A tryptophan on a helix of the target, a bacterial GIY-YIG nuclease family protein, offers a broad aromatic surface, with a second tryptophan, leucines and charged residues nearby. The binder is a nanobody (VHH). All structures and binding outcomes described here are computed predictions, and none has been measured.

Target sequence: MPDHSYWVYIVASGPCGWLYIGMTNDLVRRIGEHKHGQIDGYSRERGTDRLVWYEHHRYVDQAILREKRIKRWLRTWKFALIEESNPHWADLYGDLLAGGSAARSA

Starting nanobody: EVQLVESGGGLVQPGGSLTLSCAASGSTFSRLVAAWYRQAPGKKRELVAGITNKGSTEYMDSVKGRFTISRDNAKNSVYLQMNSLRAEDTAVYYCAALDPLSLKGLYWGQGTLVTVSS

Co-folded model of the target and the binder:
């Protein structure tokens, strides 16, 4: 059976900045698209291109539900989620490309 | 499972003050983020104030400077201090909480009525 991987992720414009929450089956490519301004008008307008949090899900329906729930959270609750694993809002993309991971698995 | 119980609602005159309390049980409260929402008759439920597990706060614009959210992790409680109350603050106030690391949704209390009237 083919293995499936889904990621829920948060990109930011900077520490405590504007946030974009998304879901993808190809995290490296999707974050590259954010950094090149290729994702919808909100992300491009606000410059949300720093990967500050992501979470792996084996099942698409769990990833969809998680994404929808986080999108509706208070802004400060999203900060609390980010800061639990990434207190300095480091851009995680370099570590992702090098095979490192600060990922949460669901 | 988290259970939330609100108290402290009642009838108060304009310009008066009330303190709402929300007691949490059934989970480690110190990990939870929490908020107060309110629903006036015929209106949608709206955020009033929120607080994170680390104590960072946010408020809707119309209550800034009048309302203060706080928490006491030793008592598993969240509070809403409401000062300079106005008729427009009349609503049922609901406590809500969640664990940001959990895949579960928000937990809700049953609500407490606040009436601001002469």
């Amino acid at each position: 059976m083919p293995d499936h991987s889904y990621w829920v992720y948060i990109v930011a414009s900077g520490p405590c900045g504007w946030l974009y929450i998304g879901m993808t089956n190809d995290l490296v490519r999707r974050i590259g698209e954010h950094k090149h301004g290729q994702i919808d008008g909100y992300s491009r307008e606000r410059g949300t291109d720093r990967l500050v949090w992501y979470e792996h899900h084996r099942y698409v329906d769990q990833a969809i539900l998680r994404e929808k729930r986080i999108k509706r959270w208070l802004r400060t609750w999203k900060f609390a989620l980010i800061e639990e694993s990434n207190p300095h809002w480091a851009d995680l993309y370099g570590d992702l490309l090098a095979g490192g991971s600060a990922a949460r698995s669901a | 499972e988290v259970q939330l119980v609100e108290s402290g609602g009642g009838l108060v005159q304009p310009g008066g003050s009330l303190t709402l309390s929300c007691a949490a049980s059934g989970s480690t409260f110190s990990r939870l983020v929490a908020a107060w929402y309110r629903q006036a008759p015929g209106k949608k439920r709206e955020l009033v104030a929120g607080i994170t597990n680390k104590g960072s706060t946010e408020y809707m614009d119309s209550v800034k400077g009048r309302f203060t959210i706080s928490r006491d992790n030793a008592k598993n409680s969240v509070y809403l201090q409401m000062n300079s109350l106005r008729a427009e603050d009349t609503a049922v106030y609901y406590c809500a909480a969640l664990d940001p690391l959990s895949l579960k949704g928000l937990y809700w209390g049953q609500g407490t009525l606040v009436t601001v009237s002469s």

Numbering is sequential along each chain and follows no antibody scheme. At the start, binder V33 and A35 in CDR1 and L98 and L106 in CDR3 surround that helical tryptophan, target W77. CDR2 lies against target L74, T76 and A80, while the CDR3 backbone hydrogen-bonds to target R66 and R69. Each round mutates the template, meaning the best design so far, and is compared with it.

## Round 1

V33L+L98R+L101F+L106T is predicted to bind far worse. In the template, binder V33, L98 and L106 all touch target W77, and L101 reaches target E84 and R104. The variant has no reliable placement. A charged arginine beside the tryptophans is a plausible cause, but the mutations cannot be separated here.

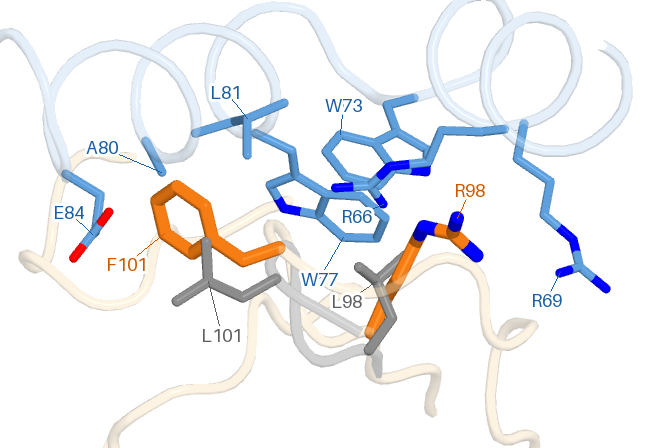
L101F+L98R is overlaid on the template pose near target W73, W77 and E84, with old side chains gray, new ones orange and target residues blue. Only one of the repeated predictions is pictured each time, with dashes for its possible hydrogen bonds; the description keeps to bonds found in a majority of the models.

## Round 2

L98H is expected to reduce affinity sharply. The CDR3 leucine rests against target W73 and W77, whereas histidine leaves the binding mode uncertain. Its flat, polar ring probably substitutes poorly for an aliphatic group in this hydrophobic spot.

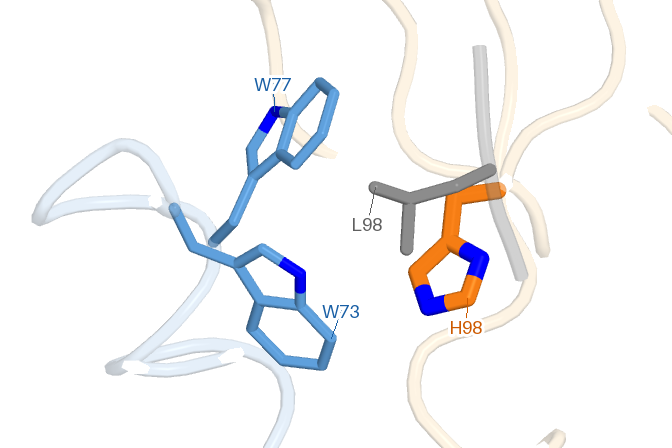
L98H is shown with target W73 and W77.

## Round 3

T57H, in CDR2, is predicted to destabilize the complex greatly. The threonine only grazes target T76, yet the variant cannot be placed with confidence. So slight a contact does not explain the loss.

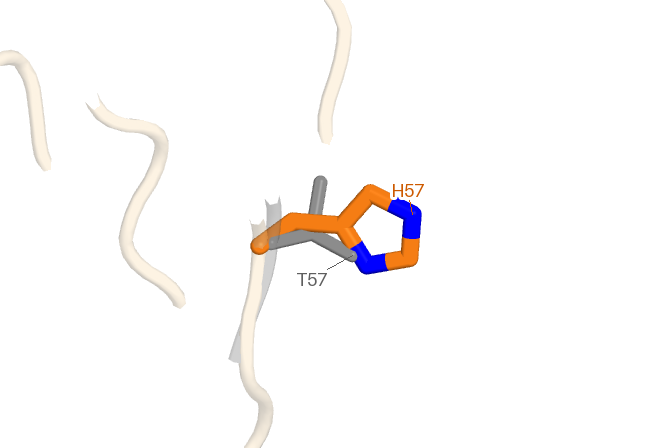
T57H is overlaid on the template pose, with no target residue near enough to draw.

## Round 4

With V33I, the nanobody is predicted to bind much worse. The CDR1 valine sits against target W77, and no dependable complex emerges with isoleucine. Both side chains are hydrophobic, which suggests a problem of shape.

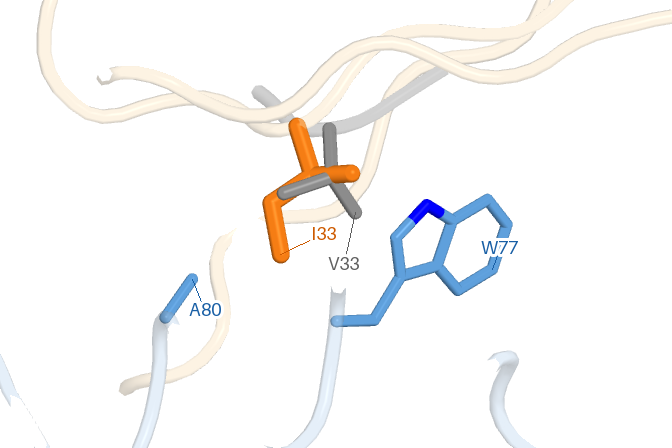
V33I appears beside target W77 and A80.

## Round 5

A34Y leaves predicted affinity about the same and is not kept. Alanine and tyrosine alike merely brush target W77, although binder T52 loses its contact with target A80. This CDR1 side chain seems to contribute little directly to the interface.

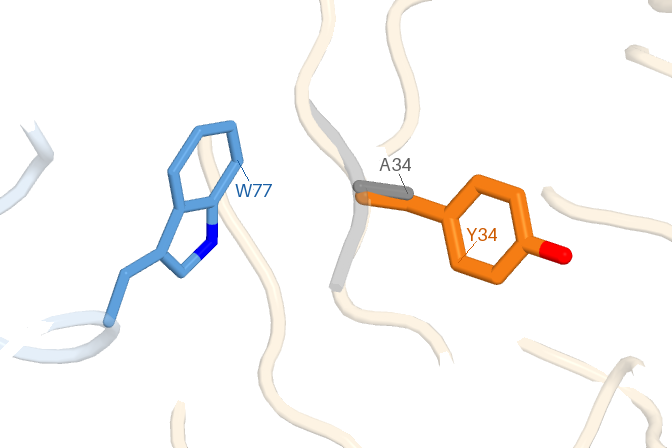
A34Y is shown next to target W77.

## Round 6

V33L alone is predicted to bind about as well as the template, which stays unchanged. Leucine retains the contact with target W77 and extends to A80, while binder E58 and L101 lose their packing against target L74 and E84, respectively. Leucine and isoleucine are the same size, so the contrast with round 4 may reflect where each side chain branches.

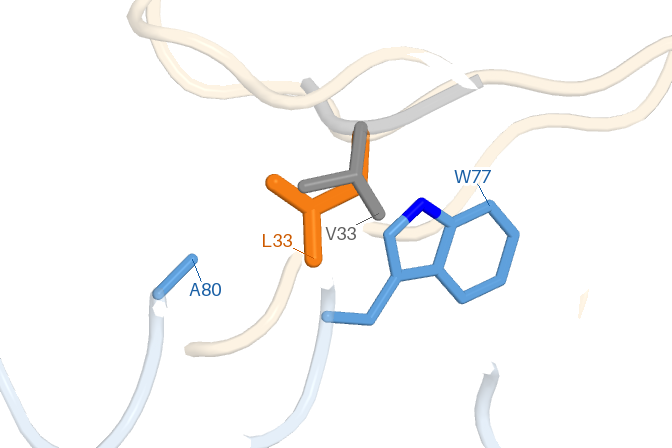
V33L is drawn with target W77 and A80.

## Round 7

A large reduction in affinity is expected from E58Y+L98V+L101R+L103Q. Binder E58 originally hydrogen-bonds to the side chain and backbone of target T76, and the CDR3 leucines cover target W73, W77, E84 and R66. The variant's position is unresolved. Losing the glutamate's bonds or adding polarity to CDR3 could each contribute.

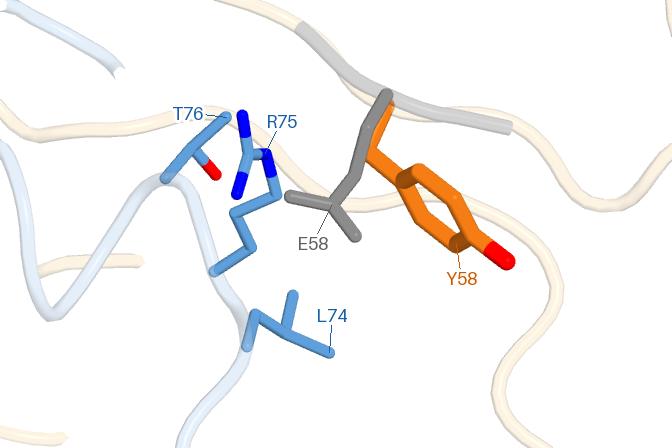
E58Y is superimposed on the template pose beside target L74, R75 and T76.

## Round 8

V33K is predicted to destabilize the complex severely. Valine's packing against target W77 gives way to an uncertain binding mode. A long, charged side chain is probably costly to bury where valine and leucine are accepted.

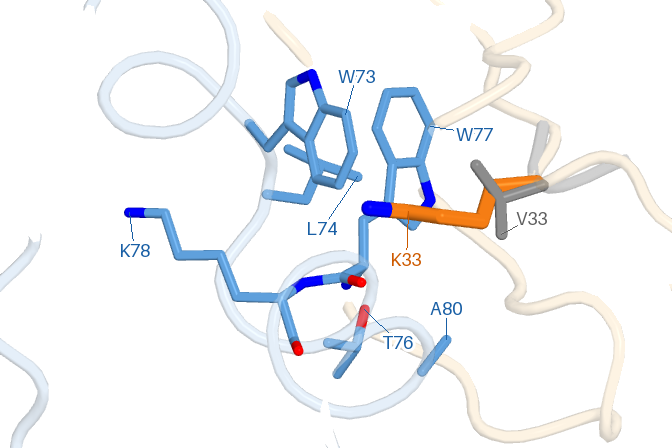
V33K is shown among target W73, T76, W77 and A80.

## Round 9

T28D+A34M+D99H+P100L is expected to enhance affinity and becomes the template. In CDR3, P100 touches target W73 and L81 and makes a backbone hydrogen bond to R66, whereas L100 lies against target A80 and L81. The other new side chains make no consistent target contact.

Elsewhere, binder R31 gains a salt bridge to target E84. Binder E58 loses its bond to the target T76 backbone, and binder L101 and L106 lose their packing on target E84 and W77. Better coverage of the helix and the new charge pair may outweigh these losses, but no single mutation can be credited.

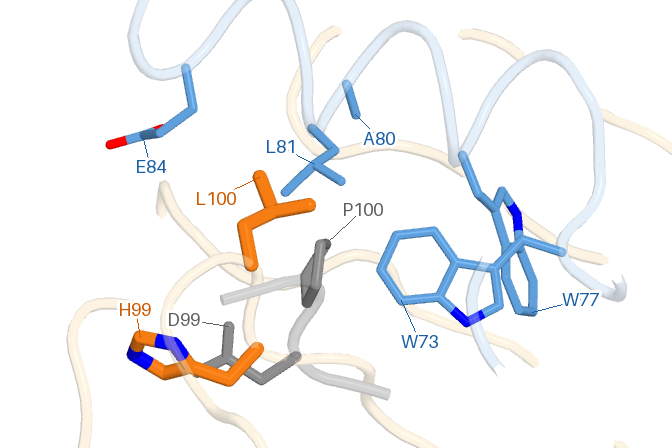
P100L+D99H is shown with target W73, W77, A80, L81 and E84.

## Round 10

R31K has no appreciable effect on predicted affinity, so arginine stays. Lysine preserves the salt bridge from CDR1 to target E84 and also packs against that residue. Either positive side chain appears able to serve here.

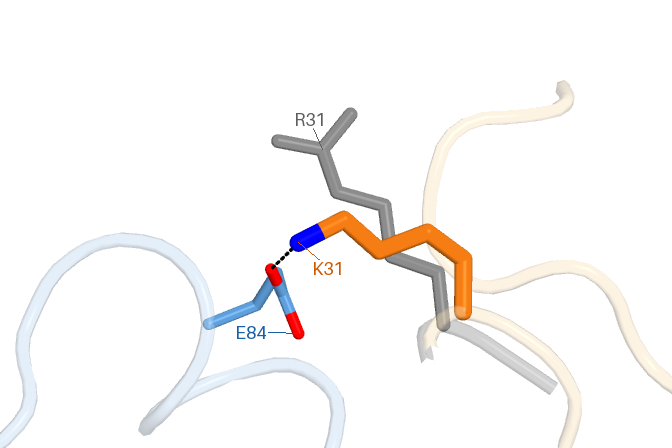
R31K is drawn beside target E84.

## Round 11

L98V is predicted to stabilize the complex and is carried forward. Valine touches target W73 and W77 just as leucine does, while binder L100 now reaches target W73 and binder L106 returns to target W77. The shorter side chain may let CDR3 settle closer around the tryptophans. The same mutation is part of round 7, on an earlier template, which shows how little a combined result says about each member.

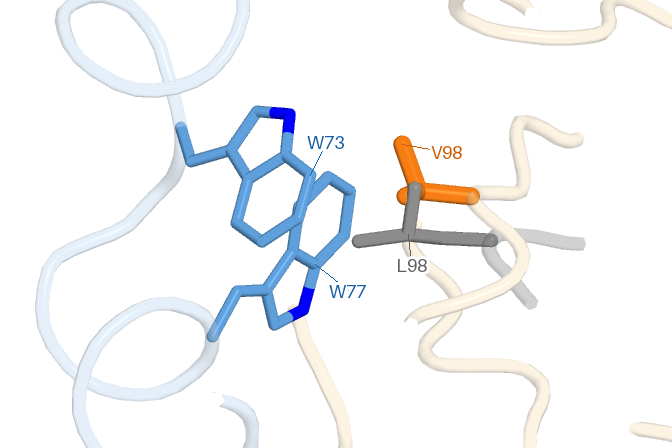
L98V appears with target W73 and W77.

## Round 12

With V98M, predicted binding is far worse. Methionine still meets target W73 and W77, so the contacts alone do not account for the drop. Its length and flexibility may suit this space less well than a compact, branched group.

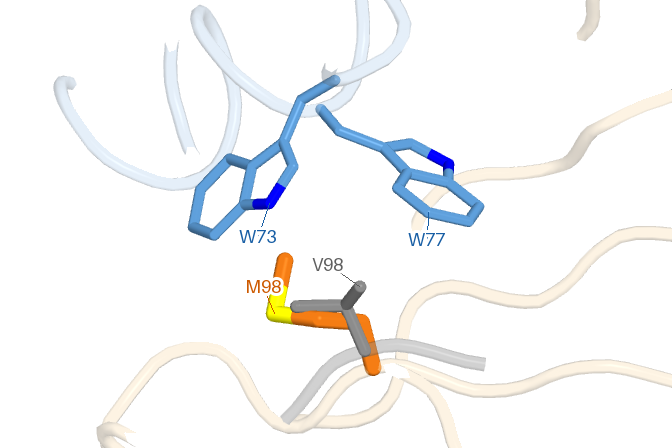
V98M is shown against target W73 and W77.

## Round 13

R31Y+M34L+L100E+K104E is expected to reduce affinity greatly, and no trustworthy arrangement is found. The set removes the positive partner of target E84 and puts a carboxylate where binder L100 covers target W73, A80 and L81. Either change could be harmful, though neither is isolated. Binder M34 and K104 have only marginal contacts to lose.

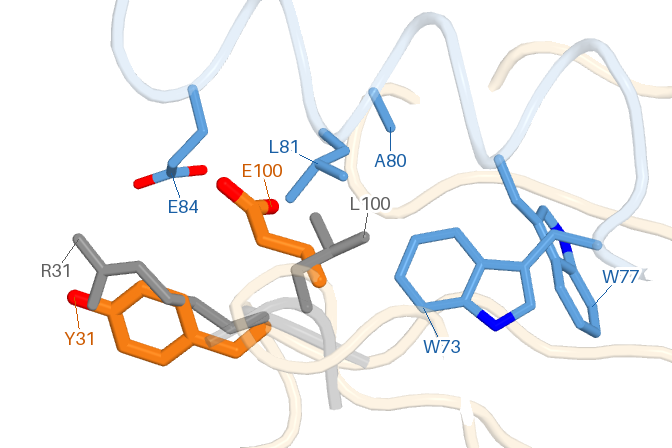
L100E+R31Y is overlaid on the template pose near target W73, A80, L81 and E84.

## Round 14

Strong destabilization of the complex is predicted for L103E. The CDR3 leucine lies against target H57 and R66, with a backbone hydrogen bond to R69. Glutamate keeps the H57 and R69 contacts and adds a hydrogen bond to H57, but no longer packs against R66. The new bond probably fails to repay the lost packing and the cost of partly burying a charge, even with arginines nearby.

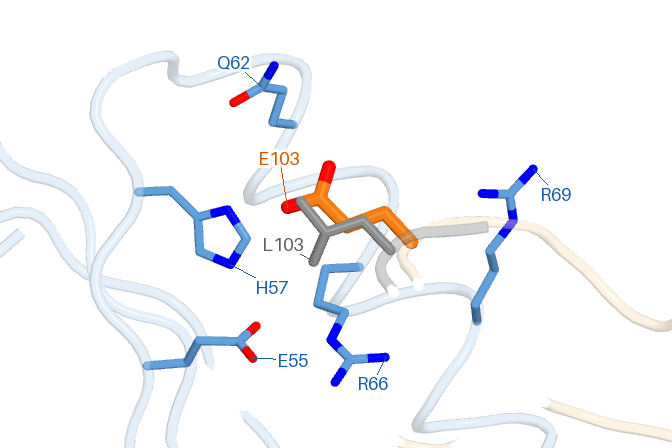
L103E is drawn among target E55, H57, Q62, R66 and R69.

## Round 15

R31S is predicted to bind worse. Serine, short and neutral, gives up the salt bridge to target E84 and finds no lasting contact in its place. Together with round 10, this suggests that the position benefits from a positive charge with long reach.

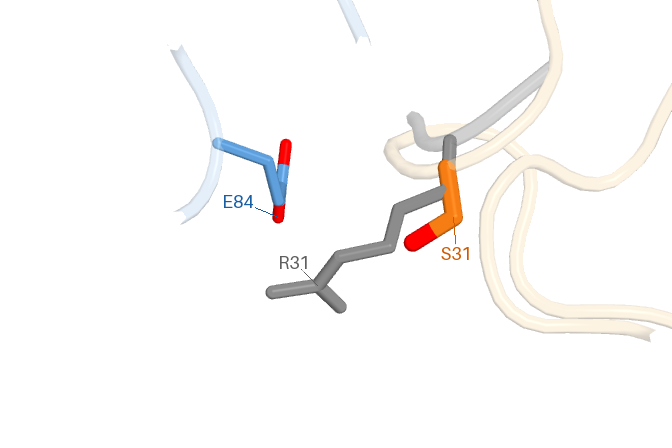
R31S is shown with target E84.

## Round 16

For A35V+K54H+E58W+G105H, expected affinity falls steeply. In the template, binder A35 touches target W77 and binder E58 rests on target L74 and T76, while K54 and G105 only skim target E83 and R69. The variant has no well-defined bound position. Added bulk at 35 or 58 may crowd the interface, but the cause remains open.

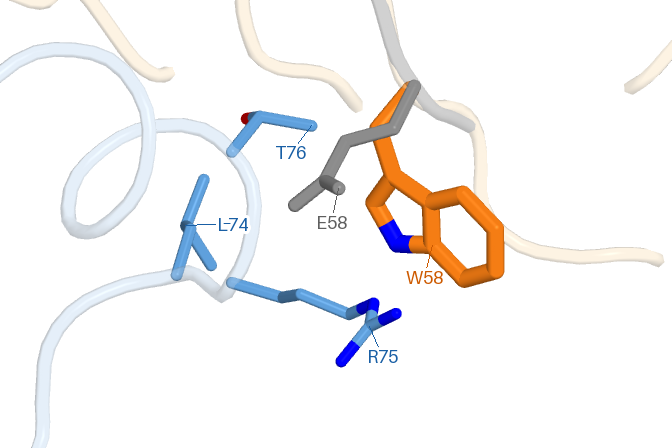
E58W is superimposed on the template pose near target L74, R75 and T76.

## Round 17

L100V is predicted to bind much worse. The template's leucine spans target W73, A80 and L81, and its backbone hydrogen-bonds to R66. With valine the complex cannot be modelled reliably, perhaps because the side chain is too short to bridge this patch.

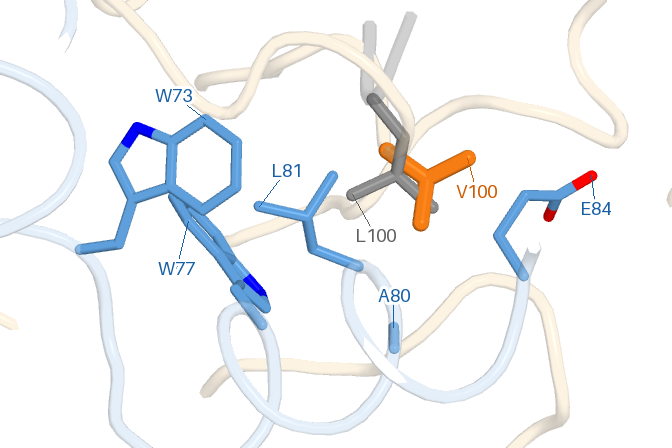
L100V is overlaid on the template pose with target W73, W77, A80 and L81.

## Round 18

L100W is expected to reduce affinity by a wide margin. Leucine's fit across target W73, A80 and L81 is replaced by no convincing binding mode. The rigid indole may be too large, and with valine also disfavored, hydrophobicity alone seems insufficient here.

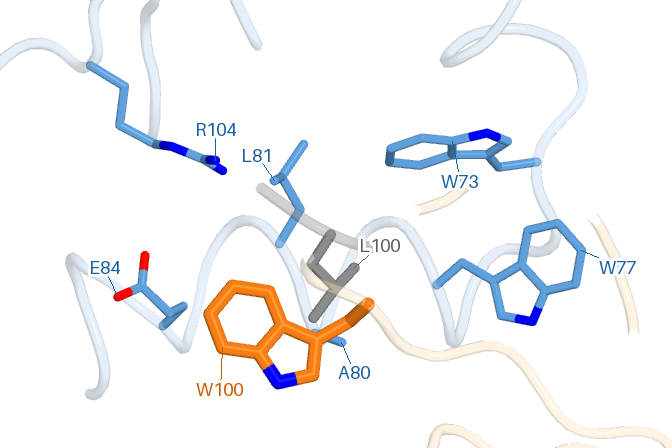
L100W appears among target W73, W77, A80, L81 and E84.

## Round 19

K104G is predicted to stabilize the complex and is adopted. The CDR3 lysine has only a glancing contact with target R69, whereas glycine forms a backbone hydrogen bond to target W73. Neighboring binder L103 gives up its packing on target R66 and its backbone bond to R69. Glycine permits backbone angles that are unfavorable for other residues, so it may allow the loop to rearrange toward the tryptophan.

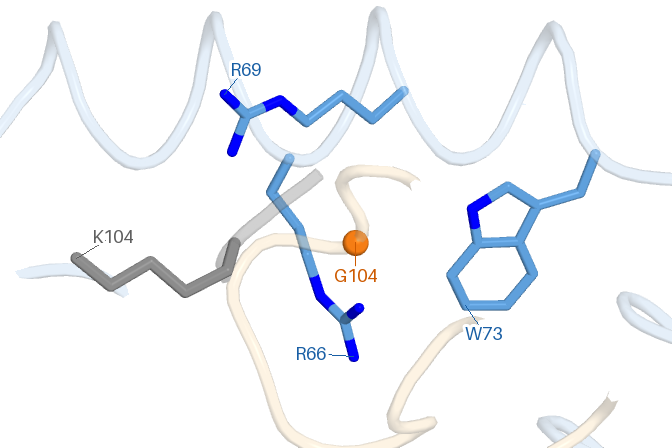
K104G is shown with the old binder laid onto the new pose, near target R66, R69 and W73.

## The resulting design

The best design overall comes from round 19. It carries T28D+A34M+L98V+D99H+P100L+K104G and is predicted to bind far better than the starting nanobody, with a confidently modelled interface.

Final nanobody: EVQLVESGGGLVQPGGSLTLSCAASGSDFSRLVMAWYRQAPGKKRELVAGITNKGSTEYMDSVKGRFTISRDNAKNSVYLQMNSLRAEDTAVYYCAAVHLLSLGGLYWGQGTLVTVSS

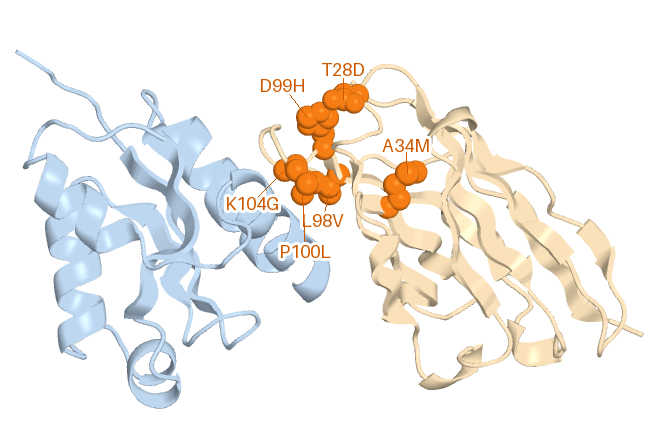
The whole final complex is shown with the target pale blue, the binder pale orange and side chains that differ from the start as orange spheres.

## What the target asks of a binder

The predictions favor closely fitted aliphatic side chains around target W73 and W77. Valine does best among the residues tried at binder position 98, where it touches both rings. Position 33 accepts valine or leucine, alongside A35, and leucine at 100 stretches from target W73 to A80, L81 and E84.

Around this core, they favor arginine or lysine at binder 31 to pair with target E84, and glycine at 104, whose backbone bonds to target W73. Leucine is preferred to glutamate at binder 103, which ends up against target Q62. The final model also has the backbones of binder L100 and S102 bonded to target R66, binder N53 bonded to target E84, and binder L47, T52 and E58 covering target L74, T76 and A80. The side chains at 35, 47, 52, 53, 58 and 102 are never varied alone, so their requirements are less certain.

The predictions argue against polar or charged residues beside the tryptophans, and against removing the positive charge at binder 31. They also disfavor hydrophobic residues of unsuitable shape, namely isoleucine at 33, methionine at 98, and valine or tryptophan at 100, as well as histidine at 57, for reasons the contacts do not reveal.